A tryptophan on a β-strand is the landmark of this site on a fibronectin type-III domain-containing protein. Glutamates lie along the same strand, with hydrophobic side chains and the protein's N-terminus nearby. The binder was a nanobody. None of its versions was made or tested, so all structures and outcomes here are computed.

Target: MPAPDLEIVAGTTFGFEVTWEDGSGTQTPIDISGCAVRFQVRTGTDKLLVDCSTENGCIEVTDPATGIIAVQVKPEQTRGHYPSQWEGADYELRVYFPSGDVYSILRGRAKLLRGAIHD

Starting nanobody: QVQLVESGGGLVQPGGSLRLSCAASGFLDGLDSMGWYRQAPGKQRELVARFDFDGGTHYADSVKGRFTISGDNAKNTVYLQMNSLKPEDTAVYYCNAVILLRGDTNIHIIYWGQGTQVTVSS

Co-folded model of the target and the binder:
């Protein structure tokens, strides 16, 4: 299944939650205790537009044993951005295990919208 | 992404009834289930009822026999019929929707509504 596109209104709070399960039949949540998580938006020219992580407080793992990942992009991360800066932008969500294993669990297109209010 | 529109909340007397609805729109490929949660002041958000679009329903013990969740697959909408309401049912009621992305592993993407207030008071 393709992942949904994300549409973010500049200067607003934007969030979603994700859970990650083993697809091998029992659909068991993957235990992400001790993991770091990162969500980034980048252009095709590799310019970083959004950087969220468990370290900077924009991502919370609320129940690590059941793998609930809450991503909240803060208003200041997109304030002042324009849609043209986001041409060809993609997002990615990665999980980093203490073992050194790194998994890309969600990827898709990202778009920026501007509302009538400019801060 | 998925947008959720909740309606039907309000003020009602004990013993009364309300019907909540929640309509999902946007990117709905993989829509797996929708549910209702509630949060009273000072309390954690708790499950009330869940509707799986392939047939299952689930209820919290505190609402069994009084609340009924139902779904309209053609409209991507769920309803919560709340009967015999009690003051302890007072809370903000939140709808959520789960998109399931299947693959080598499964990813659930969870979207929340903004909530609708239900107040049960004399």
């Amino acid at each position: 299944m393709p992942a949904p596109d994300l549409e973010i209104v500049a200067g607003t709070t934007f969030g979603f939650e994700v859970t990650w399960e083993d697809g091998s039949g029992t659909q068991t949540p993957i235990d992400i205790s001790g993991c770091a998580v990162r969500f980034q938006v980048r252009t095709g020219t590799d310019k970083l537009l959004v950087d969220c992580s468990t370290e900077n407080g924009c991502i919370e793992v609320t129940d690590p044993a059941t793998g609930i990942i809450a991503v909240q992009v803060k208003p200041e991360q997109t304030r002042g951005h324009y849609p043209s800066q986001w041409e060809g932008a993609d997002y990615e969500l990665r999980v980093y295990f203490p073992s050194g294993d790194v998994y890309s669990i969600l990827r898709g297109r990202a778009k920026l919208l501007r509302g009538a209010i400019h801060d | 992404q998925v947008q959720l529109v909740e309606s039907g909340g309000g003020l009602v007397q004990p013993g009364g009834s309300l019907r909540l609805s929640c309509a999902a729109s946007g990117f709905l490929d993989g829509l797996d289930s929708m549910g209702w949660y509630r949060q009273a002041p000072g309390k954690q958000r708790e499950l009330v009822a869940r509707f799986d679009f392939d047939g299952g329903t689930h209820y919290a013990d505190s609402v069994k026999g009084r609340f009924t969740i139902s779904g309209d697959n053609a409209k991507n909408t769920v309803y919560l019929q709340m009967n015999s309401l009690k003051p302890e049912d007072t809370a903000v009621y939140y709808c959520n929707a789960v998109i399931l992305l299947r693959g080598d592993t499964n990813i659930h993407i969870i979207y929340w509504g903004q909530g609708t207030q239900v107040t049960v008071s004399s």

Numbering runs sequentially along each chain, not by an antibody scheme. In the starting model, CDR3 lay along the tryptophan's strand, with nanobody N106, H108 and I110 making backbone hydrogen bonds to target E21, T19 and E17. The intervening I107 and I109 faced hydrophobic residues, including that tryptophan, W20. Every edit below is to the nanobody, and the starting design was the first lead.

## Trial 1

L101I+I107S came out far behind the starting design in the prediction, with no reliable docking. In CDR3, L101 had rested against target M1, A3 and P4, and I107 against target W20 and I105. Serine would leave much of that second hydrophobic surface uncovered, a plausible cause, though the edits were not separated.

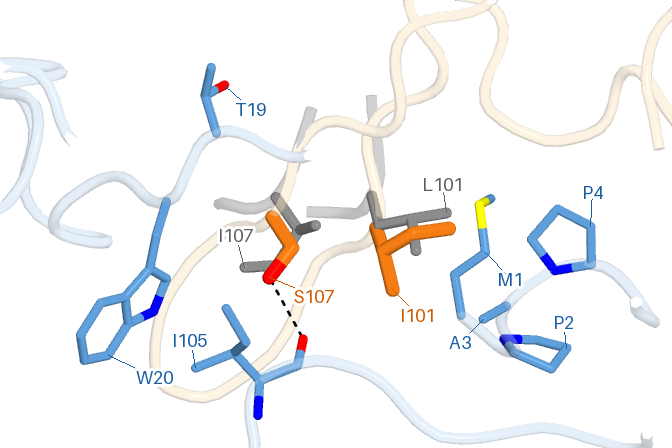
L101I+I107S near target P4, W20 and I105, with old side chains gray, new ones orange and target residues blue. In every panel, a dashed line is a polar contact in that particular model; the description keeps to bonds found in a majority of the models.

## Trial 2

N106G+H108K fell behind in the prediction. Both positions kept their backbone bonds. Lysine formed a salt bridge with target E21, replacing histidine's hydrogen bond and packing there, and nanobody T105 lost its side-chain bond to target W20 while gaining a backbone one. An exposed salt bridge may have been poor compensation, and glycine may have loosened the strand.

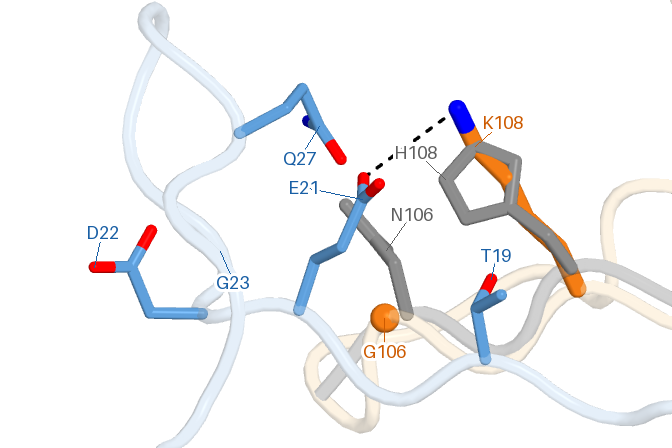
N106G+H108K beside target T19, E21 and D22.

## Trial 3

With L101I+I107F, the prediction put the variant far behind and could not place it with confidence. Phenylalanine is hydrophobic like the isoleucine that had met target W20 and I105, but larger and flatter, so shape may matter there as well. The shared L101I remained another possible cause.

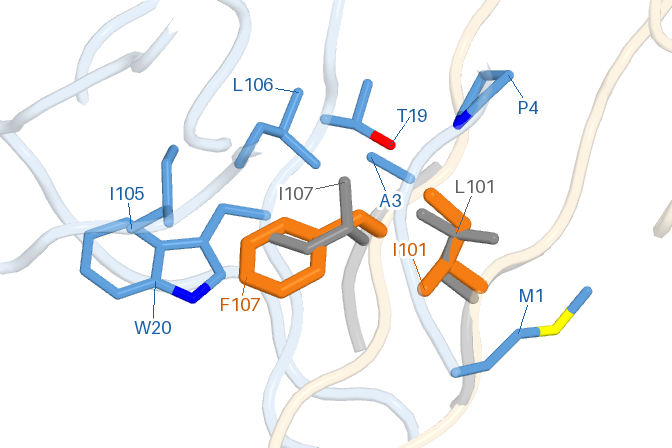
L101I+I107F with target A3, P4, W20 and I105.

## Trial 4

L101R+I109M also came out far behind, leaving no trustworthy model of the complex. Both original side chains had touched target P4, and I109 also reached target L106. Arginine brought charge to a largely nonpolar patch, while methionine replaced a branched, strand-favoring residue with a flexible one. Either could have hurt.

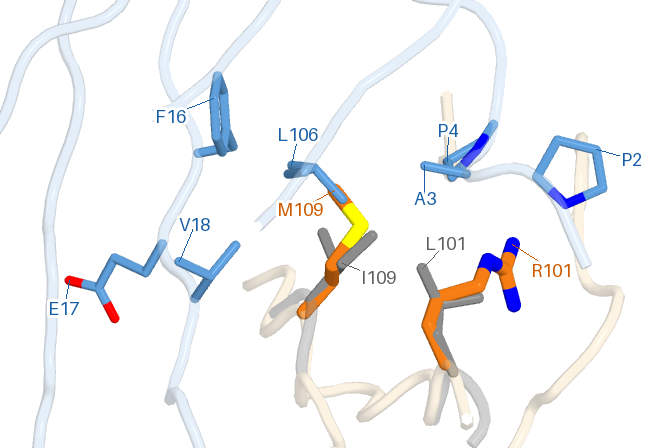
L101R+I109M around target P4, F16 and L106.

## Trial 5

The prediction left T105L+I107Q far behind the current lead, without a settled binding mode. Both CDR3 residues had lain against target W20, and T105 had hydrogen-bonded to it. Leucine has no side-chain group for that bond, and glutamine puts a polar amide on a hydrophobic surface, so the hold on the tryptophan probably suffered.

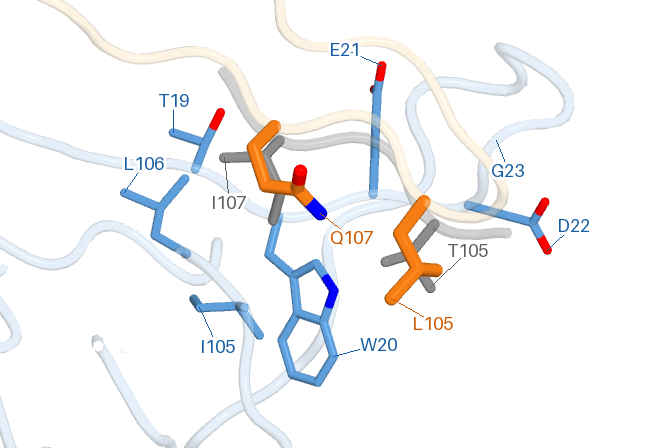
T105L+I107Q near target W20, D22 and I105.

## Trial 6

I109F+I110P landed far behind in the prediction, and its placement was uncertain. Nanobody I110 had paired with the backbone of target E17. Proline lacks an amide hydrogen and fits poorly within a β-strand, so it likely disrupted that pairing. Phenylalanine may also have crowded target P4 and L106.

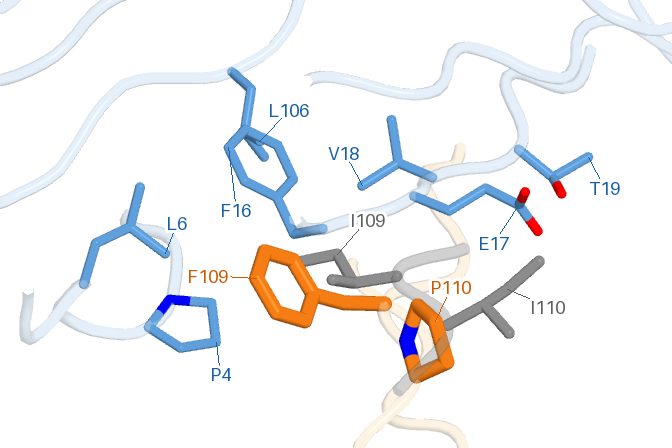
I109F+I110P with target P4, E17 and L106.

## Trial 7

H108F+I110L came out far behind too, with no dependable pose. Phenylalanine could not reproduce histidine's hydrogen bond to target E21, and leucine favors strands less than the isoleucine that had lain over target E17. Both are possible explanations, but there were no new contacts to check them against.

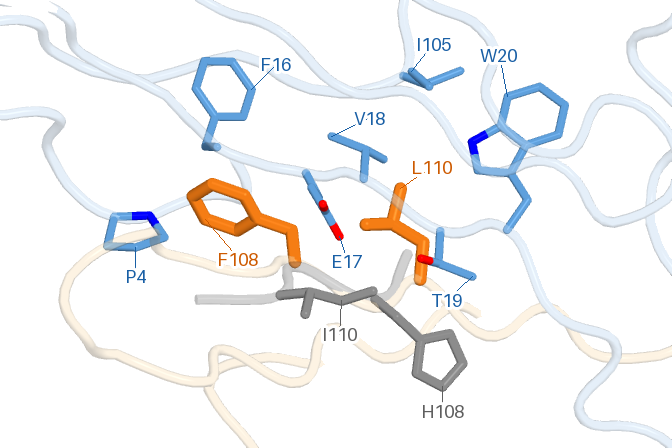
H108F+I110L along target E17, T19 and W20.

## Trial 8

G30D+I110T came out ahead in the prediction and became the current lead. In CDR1, G30 had grazed target M1, whereas aspartate made no lasting contact. In CDR3, threonine kept the backbone bond to target E17 but gave up isoleucine's packing on it. A small, polar, β-branched residue may suit that acidic neighbor, although the contacts alone did not explain the gain.

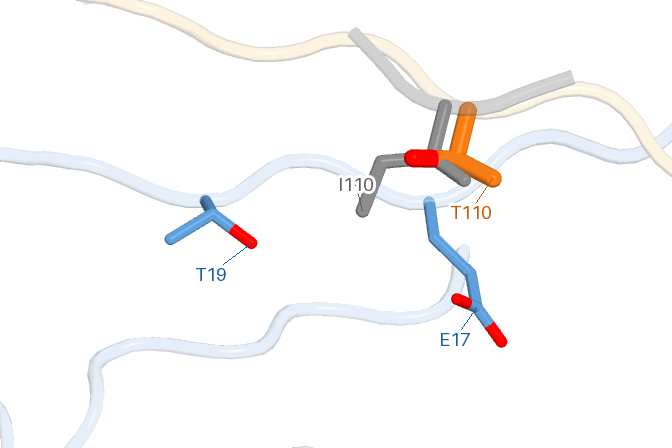
I110T beside target E17 and T19.

## Trial 9

F27I+Y111R finished about level with the current lead in the prediction, so neither edit was kept. CDR1 position 27 lost its packing on target P4 and only brushed D5. Arginine at CDR3 position 111 preserved tyrosine's contact with target F16, reached F14 and hydrogen-bonded to the G15 backbone. Gain and loss may have cancelled.

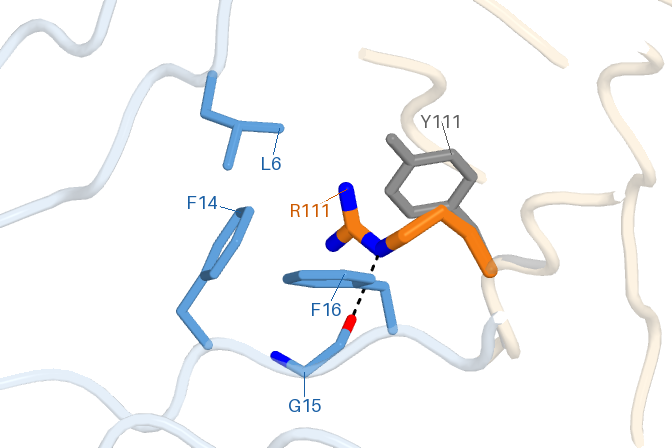
Y111R near target F14, G15 and F16.

## Trial 10

The prediction placed L101W+Y111M behind the current lead. Tryptophan extended leucine's contact with target A3 to M1 and P2, including a hydrogen bond to the M1 backbone, but methionine scarcely reached target F16. Nanobody Q1 also lost its bonds to target D5 and E7, as did D104 with target G23. The added N-terminal contact apparently did not offset these losses.

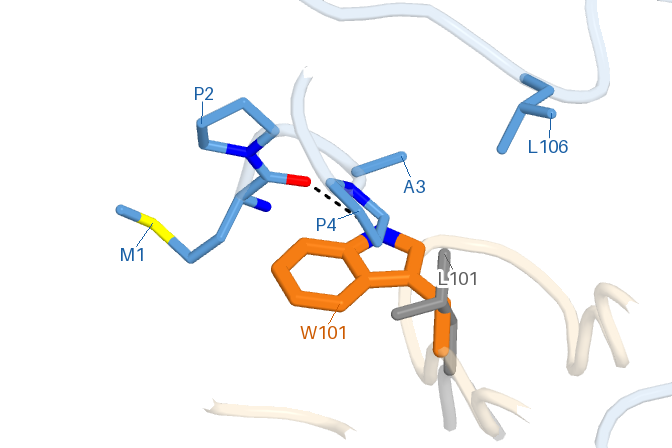
L101W against target M1, P2, A3 and P4.

## Trial 11

N106Y+T110Y came out far behind in the prediction. Both backbone bonds survived, and the rings added contacts: Y106 with target G23 and Q27, and Y110 with target E17, V18 and T19. Meanwhile, nanobody I109 and Y111 both lost their packing on target F16. The bulky side chains may have shifted the strand, trading hydrophobic contact for more exposed interactions.

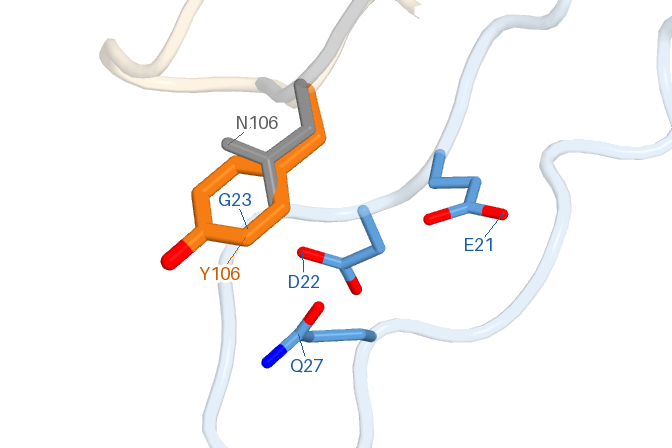
N106Y near target E21, G23 and Q27.

## Trial 12

For G103E+I107T, the predicted result was far behind the current lead, with no convincing complex. Threonine retains isoleucine's branching but offers target W20 and I105 a smaller, more polar surface. Glutamate replaced a flexible CDR3 glycine that had skimmed target G23, near the acidic E21 and D22, so it too may have contributed.

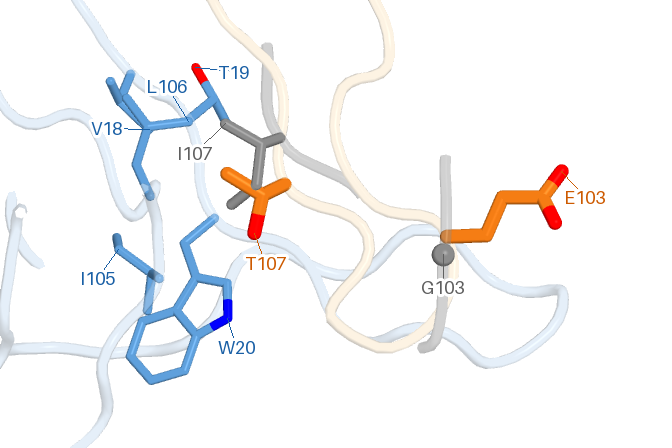
G103E+I107T, shown with target T19, W20 and I105.

## Trial 13

L101G+I109R dropped far behind in the prediction and could not be docked reliably. Glycine removed the side chain that had touched target A3. Arginine put a long, charged group where I109 had nestled among target P4, F16 and L106, probably a poor match for that nonpolar patch.

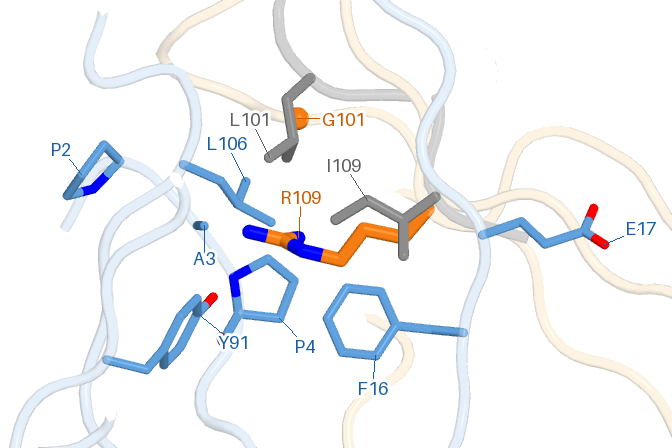
L101G+I109R laid onto the earlier design's pose, with target A3, P4, F16 and L106.

## Trial 14

I109T+T110I came out far behind the current lead in the prediction. The restored I110 kept its backbone bond to target E17, but T109 only grazed target P4, F16 and L106, where isoleucine had packed. That lost packing was the likelier main cause, although the pair also undid an edit from trial 8.

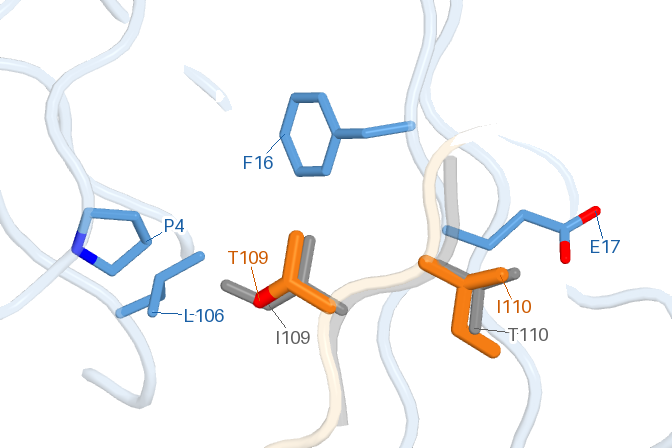
I109T+T110I with target P4, F16, E17 and L106.

## Trial 15

D29L+D104L left the prediction essentially unchanged and was not carried forward. In CDR1, leucine reached target P4, where aspartate had made no stable contact. CDR3 position 104 kept its bond to target G23, which needs only the backbone. Nanobody Q1 shifted from target D5 toward V9, with no net benefit apparent.

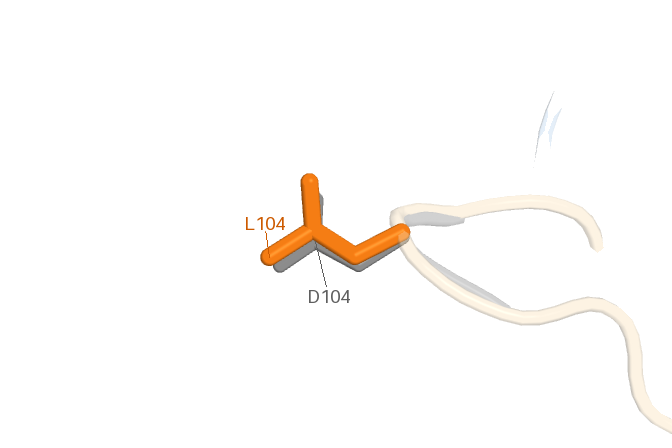
D104L, with no target residue close enough to be drawn.

## Trial 16

L28S+T105D moved ahead in the prediction and became the current lead. Serine in CDR1 lightly touched target D5, where leucine had had no regular partner. Aspartate preserved threonine's hydrogen bond and packing with target W20, despite sitting near the like charge of target D22. Nanobody I99 gained contact with target P4, and Q1 shifted much as in trial 15. The contacts offered no clear explanation.

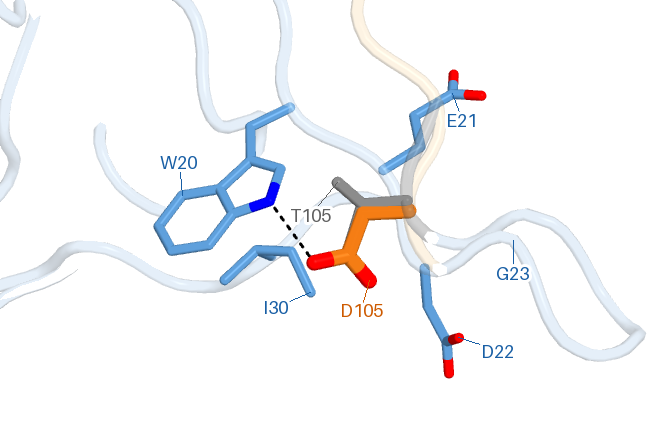
T105D beside target W20, E21 and D22.

## Trial 17

S28K+L101I came out ahead of the current lead in the prediction and was kept. Lysine replaced serine's glancing contact with a salt bridge to target E7, and nanobody Q1 gained packing on the same glutamate. Isoleucine maintained leucine's contacts with target A3 and P4. The salt bridge was the more evident source of the gain, though it was not isolated. The tolerance of L101I here also pointed to position 107 as the problem in trials 1 and 3.

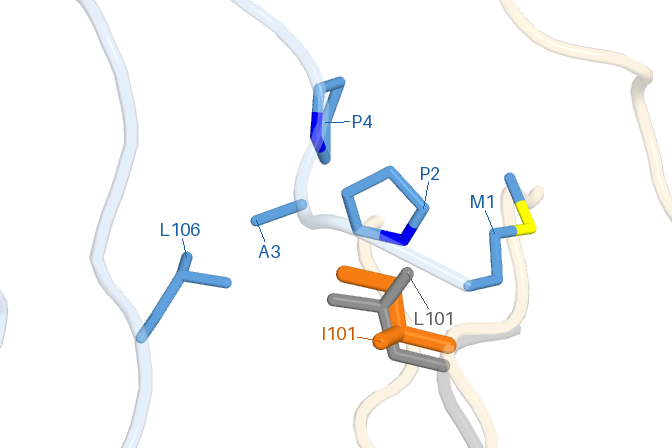
L101I near target A3, P4 and L106.

## What the target wants

The best design was that of trial 17, carrying L28K+G30D+L101I+T105D+I110T. It came out far ahead of the start in the prediction, with a confidently modelled interface.

Final nanobody: QVQLVESGGGLVQPGGSLRLSCAASGFKDDLDSMGWYRQAPGKQRELVARFDFDGGTHYADSVKGRFTISGDNAKNTVYLQMNSLKPEDTAVYYCNAVILIRGDDNIHITYWGQGTQVTVSS

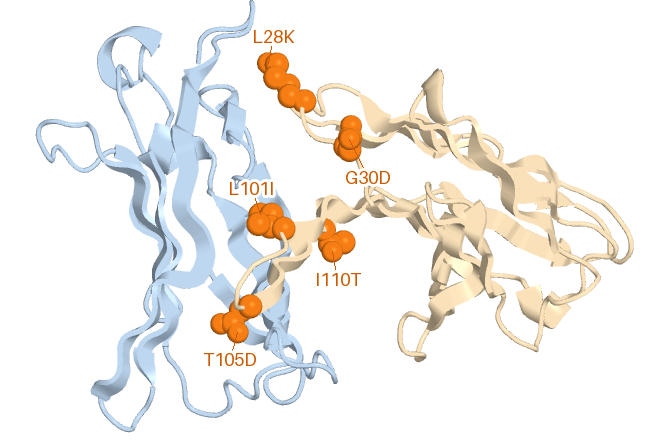
The final complex, with the target pale blue, the nanobody pale orange and side chains that differ from the start as orange spheres.

The predictions favored a CDR3 strand paired with target E17, T19 and E21 through nanobody positions 110, 108 and 106. They favored isoleucine at 107, against target W20 and I105, and at 109, against target P4, F16 and L106. Every variant replacing either isoleucine fell far behind, although each carried a second edit.

Around that core, the favored designs had histidine at 108 to hydrogen-bond with target E21, a small polar residue at 105 to bond with target W20, and threonine at 110. They also had a medium aliphatic side chain at 101 over target A3 and P4, one at 111 able to pack on target F16, and a CDR1 lysine within reach of target E7.

The predictions argued against changing size or adding polarity at 107 and 109, putting proline or glycine in the paired strand, and adding bulky aromatics at 106, 108 or 110. Extra contacts at the edges did not help when packing on target F16 was lost.